The target was a bacterial ABC transporter ATP-binding protein.

Target sequence: MKSEGLMKAENIILKRGGVTVLDIPELHVRQGRILALIGPNGAGKSTLLLMLAGLLKPQQGKIYFQGSPLETRADLAMLRRHVSVVFQEPLLLNNSVFENVALGLKFRKIKNEEIKIRVQSALDYFGISQLEKRSARALSGGEAKRVSLARAFAIKPQIILLDEAFNSLDPPSRETIIDDLKRILEETKITAVLALHDREETLRLAQDVSVMNSGKIVQSGTTAEIFNHPDSEFVANFVGTETILEGTVKSCSVGNIVVSVYGKEIAAIGDCSIGQKVYCCLRPENITVSSQVQSKISARNIFEAKVTKIIRQGFFNKLILDCGFPLVAYVTITSCEDLGITQGATVVASFKATSVHVIHREK

Starting minibinder sequence: SKEEERKKREELLKEAEKLLKKLKKLMKKASSDDKDLEELKEALSEIKEAAEELEKVGNFKVPIRLYSVAAQFPFLL

Computed backbone of the complex, before any changes:
């Protein structure tokens, strides 16, 4: 089905002091869907959110809302009636939770009977009805976040814009807030644009993704497209590929290719010509590590490797391997112990040809 | 001149910090009555104006922070 766009940005230029802050030829925000903006700090995510909120004007280009360009002060005021914004720091009045959630409804002169209904509904959506009379000063960080979300949803916006770093929350609070937000957005069909910093948050929440760098959108697509088919080294690296190797196609035969990388040969799947320059992209979860060569495995890529570094990452280790080329693998703590893997150890790294994602390189 | 622009920028930054402190105090005191909400609306309007003035003199980092504060209350703007 062709997407019906709720918002569109077209030919956006914003510069300050000779520095490009935004340079966006095109961005689509599809109605009823969740779009994630991802990218490094300083990529322009918050600036773009503020522009979509009608608080920053582009120097060039136009923002469209429901097919109409936003050109006048009246257009921006109309947009703001349909937009809610949530940023990292919740700003709550020193009053009850109820009064904080009711704030927008009171300014819109909604009748008191309806205010009570809408506030109670919003609190219930976020599982904080029991806090209704609690002072905002007596809230945990997770509770304050839920109140600010309830406040944003209570006005029944057409679009919600979130700049969230859920990492600041304790893990149980983060998990439940993300689950609740996903459920609420799915039930209400409210359009959302989220500036996210975490791969897992993006995978859990977003249907669409735009990857930003230095004020530009470098790739847009569905979440599956961005994470499985990055179209550049930058995107592959940012979405957590971990190993990106420069190579040249040595042979090819209807989708089966061999890529020369650091004098080694990597079997991969791709539509490439002999001599073509490529990146071979490998995710660490697709690398199998063993103490010796195994004769009963389906992997076509098998390399002796030296463990140059072991980095503890919660419940698993990240191994930095030297196979004649750099390679990153994830291994559980238990497996490291069972295999006797220590820094300087020699291991065998193996991976399937289907696990190698090939990206064409321009030169 | 560059010296005049620098001094103007410094004065606007001091005003922006003062406005943020004023907003913080209002948020801590506000009881949600109409008088307190009008004071909040006025403070947010002043913050938006300060952000616009800072943009004119080439400062962009602080305006983003100021807009991020104001954006949480789009219904007051």
């Amino acid at each position: 089905m062709k997407s019906e766009g709720l918002m569109k940005a077209e030919n956006i230029i914003l510069k300050r002091g000779g520095v490009t802050v935004l340079d966006i030829p095109e961005l689509h925000v599809r109605q009823g869907r969740i779009l994630a903006l991802i990218g490094p700090n300083g990529a322009g995510k918050s600036t773009l959110l503020l522009m979509l909120a009608g608080l920053l004007k582009p120097q060039q280009g136009k923002i469209y809302f429901q097919g109409s360009p936003l050109e006048t002060r009246a257009d921006l005021a109309m947009l703001r009636r349909h937009v809610s914004v949530v940023f990292q720091e919740p700003l709550l009045l020193n009053n009850s939770v109820f009064e904080n959630v009711a704030l927008g409804l009171k300014f819109r002169k909604i009748k008191n009977e309806e205010i009570k209904i809408r506030v109670q509904s919003a609190l219930d959506y976020f599982g904080i009805s029991q806090l209704e009379k609690r002072s905002a000063r007596a809230l945990s960080g997770g509770e304050a976040k839920r109140v600010s979300l309830a406040r944003a949803f209570a006005i029944k916006p057409q679009i919600i814009l979130l700049d969230e770093a859920f990492n600041s929350l304790d893990p149980p609070s983060r998990e439940t807030i993300i689950d609740d937000l996903k459920r609420i957005l799915e039930e209400t069909k409210i359009t959302a644009v989220l500036a996210l910093h975490d791969r897992e948050e993006t995978l859990r929440l977003a249907q669409d993704v735009s990857v930003m760098n230095s004020g530009k959108i470098v790739q847009s697509g569905t979440t599956a497209e961005i994470f499985n088919h990055p179209d550049s080294e930058f995107v592959a690296n940012f979405v957590g590929t971990e190993t990106i190797l420069e190579g040249t196609v040595k042979s090819c035969s209807v989708g089966n290719i061999v890529v020369s990388v650091y004098g080694k040969e990597i079997a991969a799947i791709g539509d490439c010509s002999i001599g073509q320059k490529v990146y071979c992209c490998l995710r660490p979860e697709n690398i199998t590590v063993s103490s010796q060569v195994q004769s009963k495995i389906s992997a076509r890529n098998i390399f002796e490797a030296k463990v140059t570094k072991i980095i503890r990452q919660g419940f698993f280790n990240k191994l930095i391997l030297d196979c004649g080329f750099p390679l990153v693998a994830y291994v559980t703590i238990t497996s490291c112990e069972d295999l006797g893997i220590t820094q300087g150890a020699t291991v065998v790294a193996s991976f399937k040809a289907t696990s190698v994602h090939v990206i064409h390189r321009e030169k | 001149s560059k010296e005049e622009e620098r001094k103007k920028r410094e004065e606007l930054l001091k005003e922006a910090e003062k406005l943020l402190k004023k907003l913080k105090k209002l948020m801590k005191k506000a009881s949600s009555d109409d008088k307190d909400l009008e004071e909040l609306k006025e403070a947010l309007s002043e913050i938006k104006e300060a952000a616009e003035e800072l943009e004119k003199v080439g400062n962009f980092k602080v305006p983003i922070r100021l807009y991020s504060v104001a954006a949480q209350f789009p219904f007051l703007l």

All structures and outcomes below were computed rather than measured.

A71V in the binder, compared with the starting design, produced looser predicted binding. Ala71, in helix 3, had rested against target Val85, and the mutant could not be placed reliably. A branched side chain was probably too bulky there, and alanine stayed.

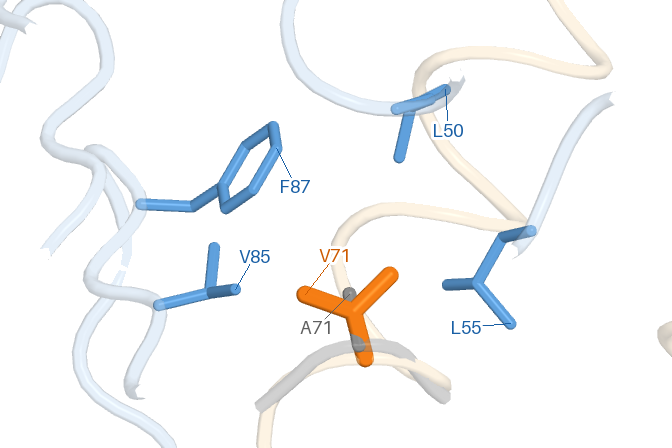
A71V near target Val85 and Phe87, with the old side chain gray, the new one orange and target residues blue. Each close-up shows one of several predicted models, with close polar atoms joined by dashes; the description keeps to bonds found in a majority of the models.

S32R with Y67L appeared to improve modelled binding. Binder loop residue 32 only grazed the target before and after. In helix 3, Leu67 kept tyrosine's contacts with target Leu50, Leu55 and Leu56, although binder Phe60 lost target Val21 and Thr47. An aliphatic side chain may have suited the leucine patch better, but neither mutation was tested alone. Both were carried forward.

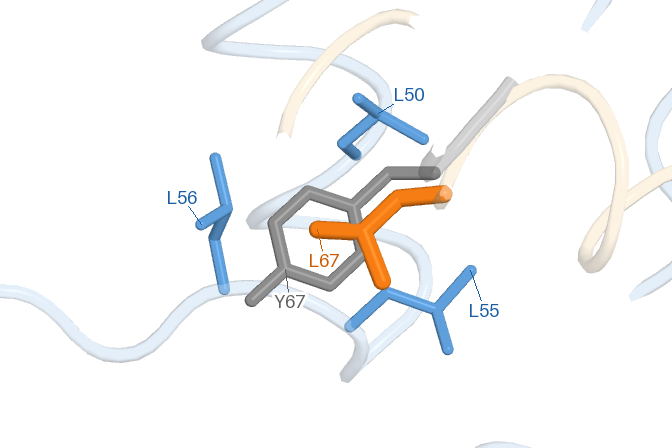
Y67L beside target Leu50, Leu55 and Leu56.

When Q72W and P74W were made, recognition of the target was predicted to deteriorate sharply. In helix 3, Gln72 had lain against target Phe87 and Leu91 and hydrogen-bonded to the backbone of Glu89 and Leu91, while Pro74 had no consistent partner. No dependable complex emerged, perhaps because of lost hydrogen bonds or crowding by the large rings. The pair was dropped.

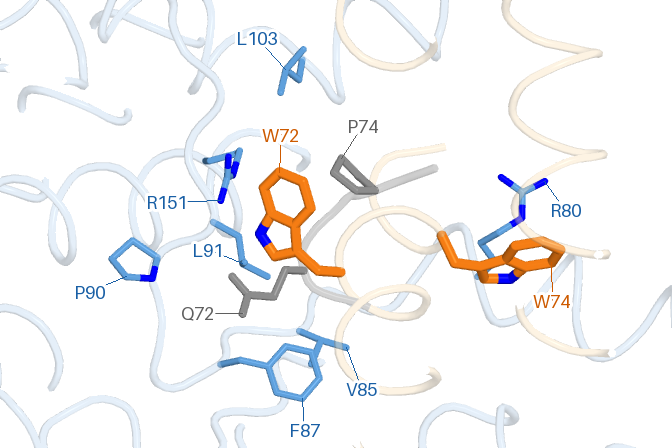
Q72W and P74W with target Val85, Phe87, Pro90 and Leu91.

As a result of A30L and V69M, predicted affinity decreased. The binder's loop residue Ala30 had only brushed target Asn94, as had Val69 in helix 3 target Leu91. Such light contacts did not explain the decline, and the mutant's placement was uncertain. Neither mutation was kept.

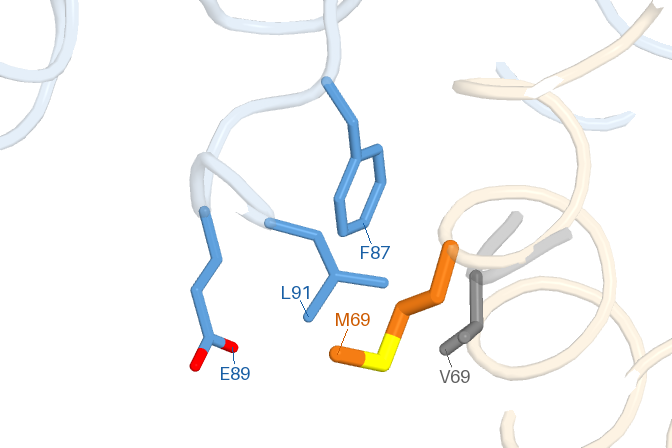
V69M near target Phe87, Glu89 and Leu91.

Here is what L67V and F73W did to this binder: they greatly lowered computed affinity. Leu67 had covered the target's leucine patch, and Phe73, also in helix 3, had met target Leu91 and Leu103. Valine may have been too short, tryptophan too large, or both. The mutant had no convincing binding mode and was discarded.

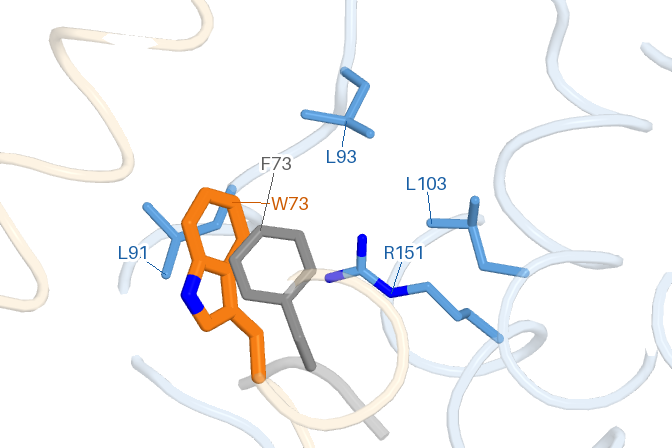
F73W among target Leu91, Leu93, Leu103 and Arg151.

K28D, compared with the best design so far, produced tighter predicted binding. This helix 1 position kept its backbone hydrogen bond to target Asn94 and gained a salt bridge with target Arg137. Swapping a positive charge for a negative one beside arginine plausibly explained the gain, though binder Val69 also settled against target Leu91. K28D joined S32R and Y67L.

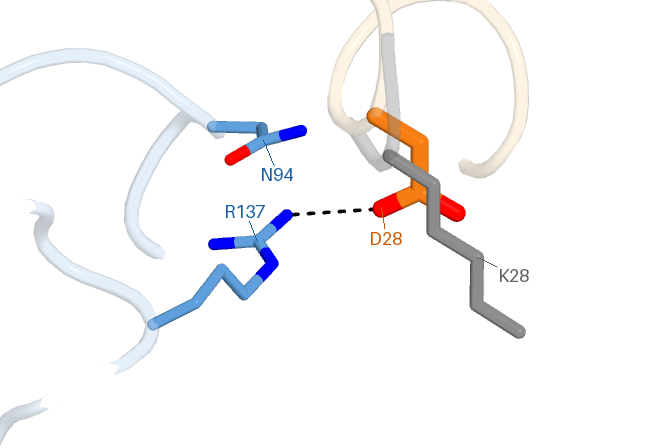
K28D beside target Asn94 and Arg137.

F60Y appeared to have essentially no effect on modelled binding. In the best design so far, Phe60 in helix 3 touched target Arg16 and Val21. Tyrosine kept Arg16 and traded Val21 for Gly17, hydrogen-bonding to its backbone, while binder Glu55 lost its packing against Arg16. Gains and losses may have cancelled, and phenylalanine stayed.

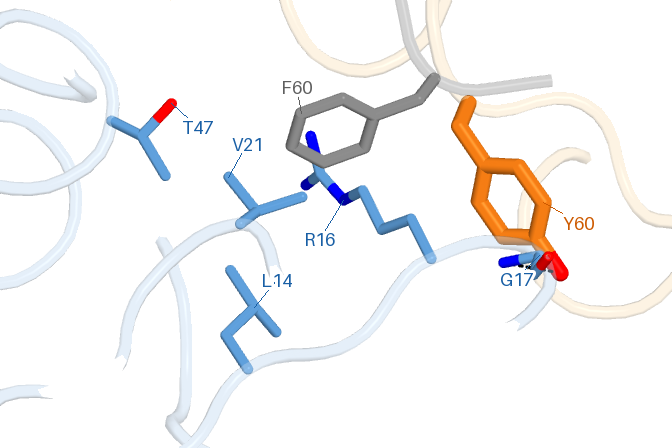
F60Y near target Arg16, Gly17 and Val21.

With S31D and L37M, predicted recognition continued about unaltered. In the binder's loop, Asp31 gave up serine's faint contact with target Asn95. In helix 2, Leu37 had skimmed target Leu103 and Lys106, whereas methionine pressed against Leu103 and Phe107. Binder Gln72 also lost target Pro90. The added hydrophobic contact brought no net benefit in this pairing, which was set aside.

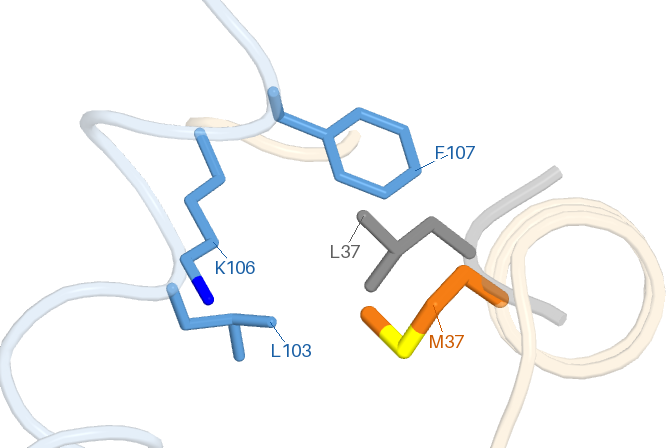
L37M near target Leu103, Lys106 and Phe107.

After R32I and F60Y, computed affinity held roughly steady. Binder Arg32 had hovered at the edge of target Leu93, Asn94 and Asn95, and isoleucine made firmer contact with Leu93. Binder Tyr60 again exchanged target Val21 for Gly17, and binder Glu55 again lost packing against target Arg16. Since F60Y alone had been neutral, R32I probably mattered little too. Neither was adopted.

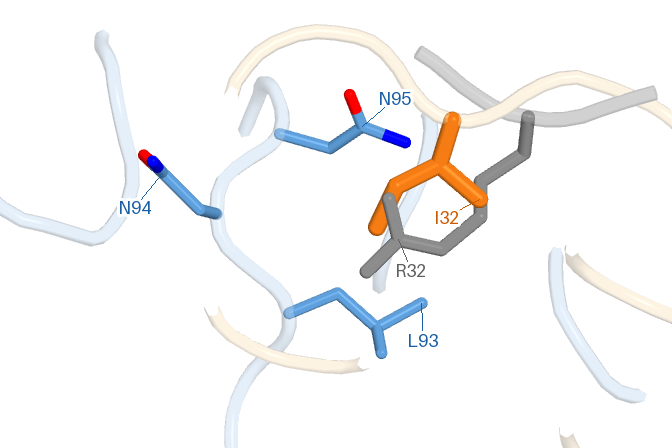
R32I beside target Leu93, Asn94 and Asn95.

What F60Q and F73D did was lower predicted affinity severely. Binder Phe60 had leaned on target Arg16 and Val21, and binder Phe73 on target Leu91, Leu103 and Arg151. Without these rings, no trustworthy complex was found. Burying aspartate among leucines was probably costly even with an arginine nearby, but the two effects could not be separated. Both phenylalanines remained.

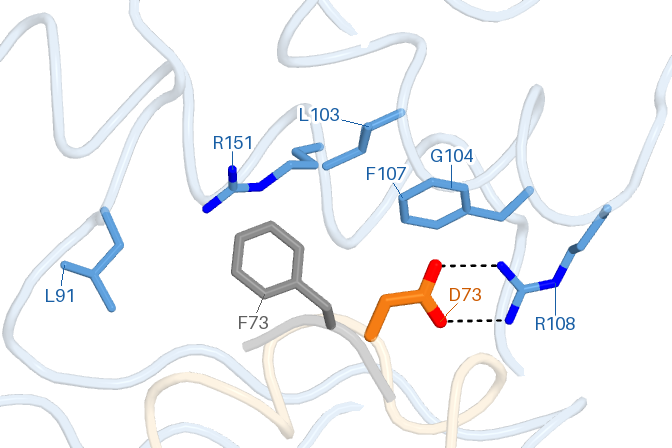
F73D among target Leu91, Leu103, Phe107 and Arg151.

M27Y, compared with the best design so far, produced far looser predicted binding. Met27, in helix 1, had nestled against target Leu91, Leu92 and Leu93, with a backbone-to-backbone hydrogen bond to Asn94. A rigid ring likely could not follow this loop as flexible methionine had. The mutant lacked a well-defined position on the target and was rejected.

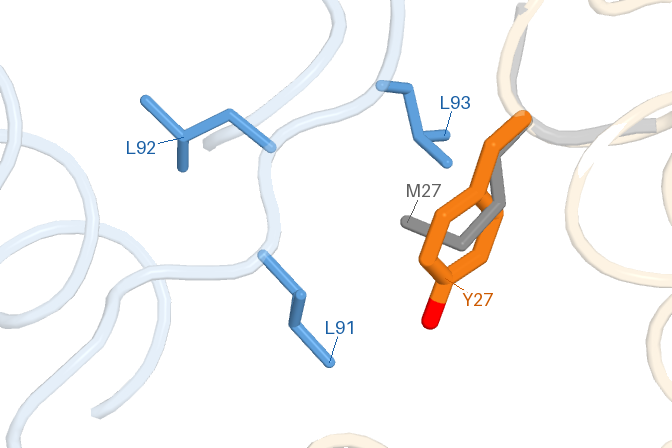
M27Y beside target Leu91, Leu92 and Leu93.

K29R with L67I appeared to impair modelled binding greatly. Lys29, in helix 1, had scarcely reached target Asn94, while binder Leu67 had sat against target Leu50 and Leu56. The new contacts could not be established. Isoleucine, like valine, branches next to the backbone, a shape that may have fitted poorly at position 67, though each was tried only alongside another mutation. The pair was dropped.

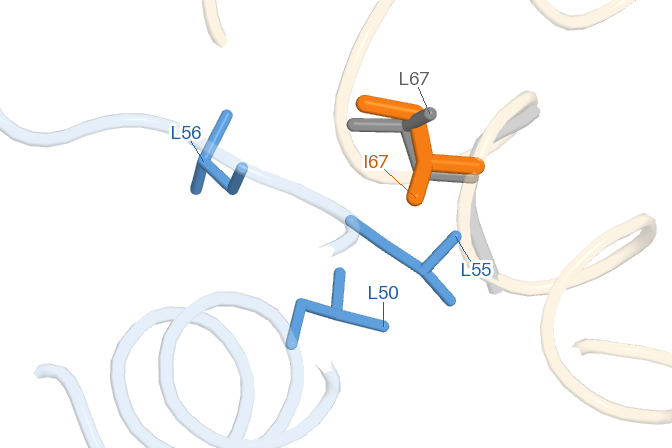
L67I near target Leu50, Leu55 and Leu56.

When R32M was made, recognition was predicted to continue much as before. Methionine replaced arginine's glancing contacts with closer packing against target Leu93, as isoleucine had. Hydrophobic contact from this binder loop position seemed to add little, and Arg32 stayed.

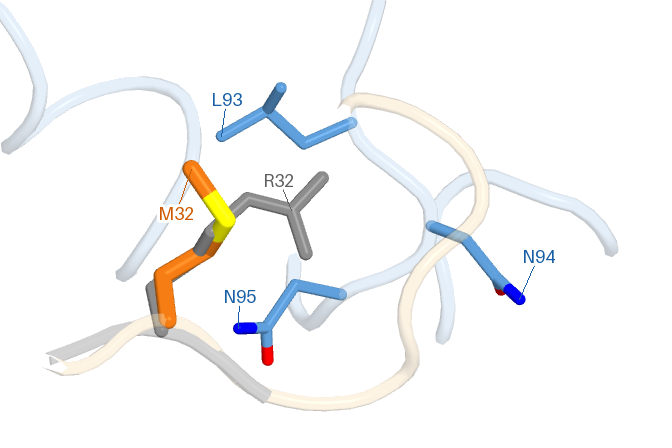
R32M beside target Leu93, Asn94 and Asn95.

As a result of F73L, predicted affinity decreased steeply. The binder's ring had fitted among target Leu91, Leu103 and Arg151, and leucine gave no reliable complex. This single mutation suggested that hydrophobicity alone was insufficient, and that the site needed phenylalanine's size or flat shape. Phe73 was retained.

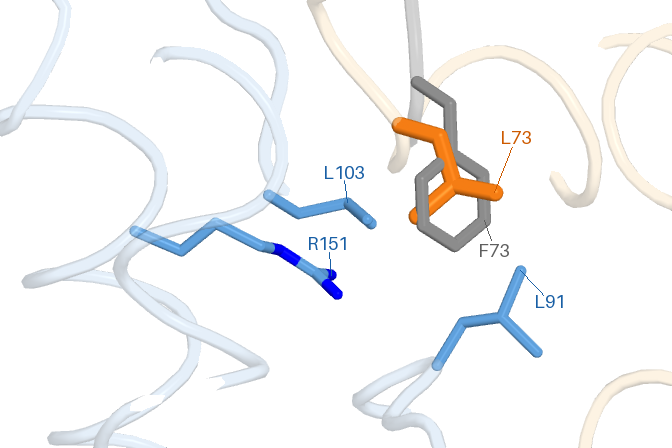
F73L among target Leu91, Leu103 and Arg151.

Here is what E55F did: it raised computed affinity. Glu55, in helix 2, had lain against target Arg16 and formed a salt bridge with it. Phenylalanine gave up the bridge but stayed against Arg16 and also reached target Leu56, while binder Gln72 lost target Pro90. The broader nonpolar contact apparently outweighed the charge pair, and E55F was carried forward.

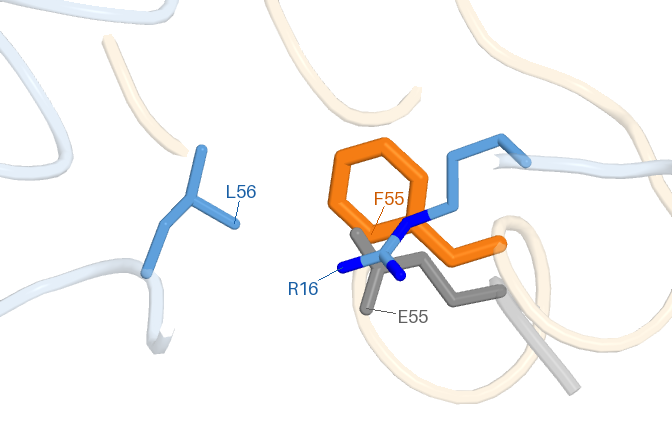
E55F beside target Arg16 and Leu56.

K48R and A71P, compared with the best design so far, produced much looser predicted binding. Lys48, in helix 2, had touched target Leu55 close to the positively charged target Arg73 and Arg80, and arginine would have preserved that repulsion. Binder Ala71 had abutted target Val85 and Phe87. Proline may have distorted helix 3, but its effect was not isolated and the mutant's placement was unclear. Neither was kept.

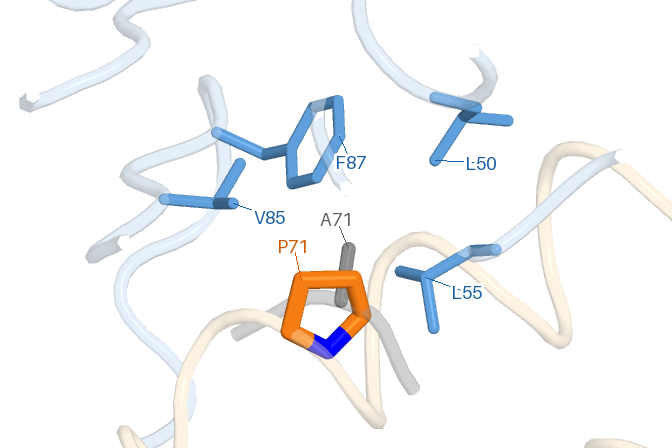
A71P near target Leu50, Leu55, Val85 and Phe87.

A30G with P74S appeared to improve modelled binding. In the binder's loop, Ala30 had grazed target Asn94, and glycine grazed Leu93 and Asn95 as well. Binder position 74 stayed in only light contact with target Arg80, Val83 and Val85. These contacts did not explain the gain. Removing proline may have steadied helix 3, or glycine may have relaxed the loop. Both were kept.

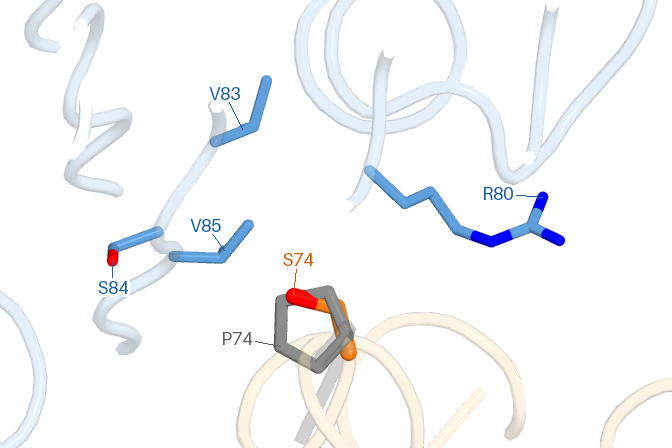
P74S near target Arg80, Val83, Ser84 and Val85.

The best design overall carried K28D, A30G, S32R, E55F, Y67L and P74S. It was predicted to bind far better than the starting design, with a confidently modelled interface.

Final sequence: SKEEERKKREELLKEAEKLLKKLKKLMDKGSRDDKDLEELKEALSEIKEAAEELFKVGNFKVPIRLLSVAAQFSFLL

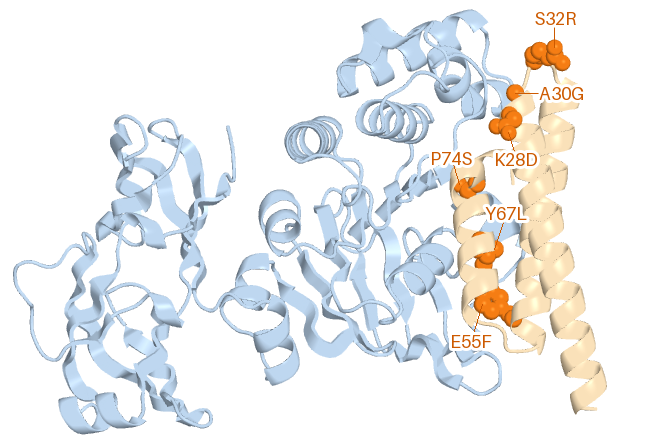
The final complex, with the target pale blue, the binder pale orange and side chains that differ from the start as orange spheres.

The predictions favored a largely hydrophobic interface centered on binder helix 3. There they favored leucine at 67 against target Leu50 and Leu56, a small alanine at 71 against target Val85, and phenylalanine at 73 against target Leu91, Leu93 and Leu103. Binder Gln72 supplied hydrogen bonds to the target backbone, and position 60 accepted phenylalanine or tyrosine. Around this core, they favored flexible methionine at 27 along the target's Leu91 loop, aspartate at 28 facing target Arg137, and phenylalanine at 55 spanning target Arg16 and Leu56. Binder Gly30 and Ser74 were favored as a pair, while hydrophobic side chains at 32 offered little.

The predictions argued against valine at binder position 71, leucine at 73 and tyrosine at 27. Less certainly, because the evidence came from paired mutations, they also disfavored valine or isoleucine at 67, proline at 71, aspartate at 73 and tryptophan at 72, 73 or 74.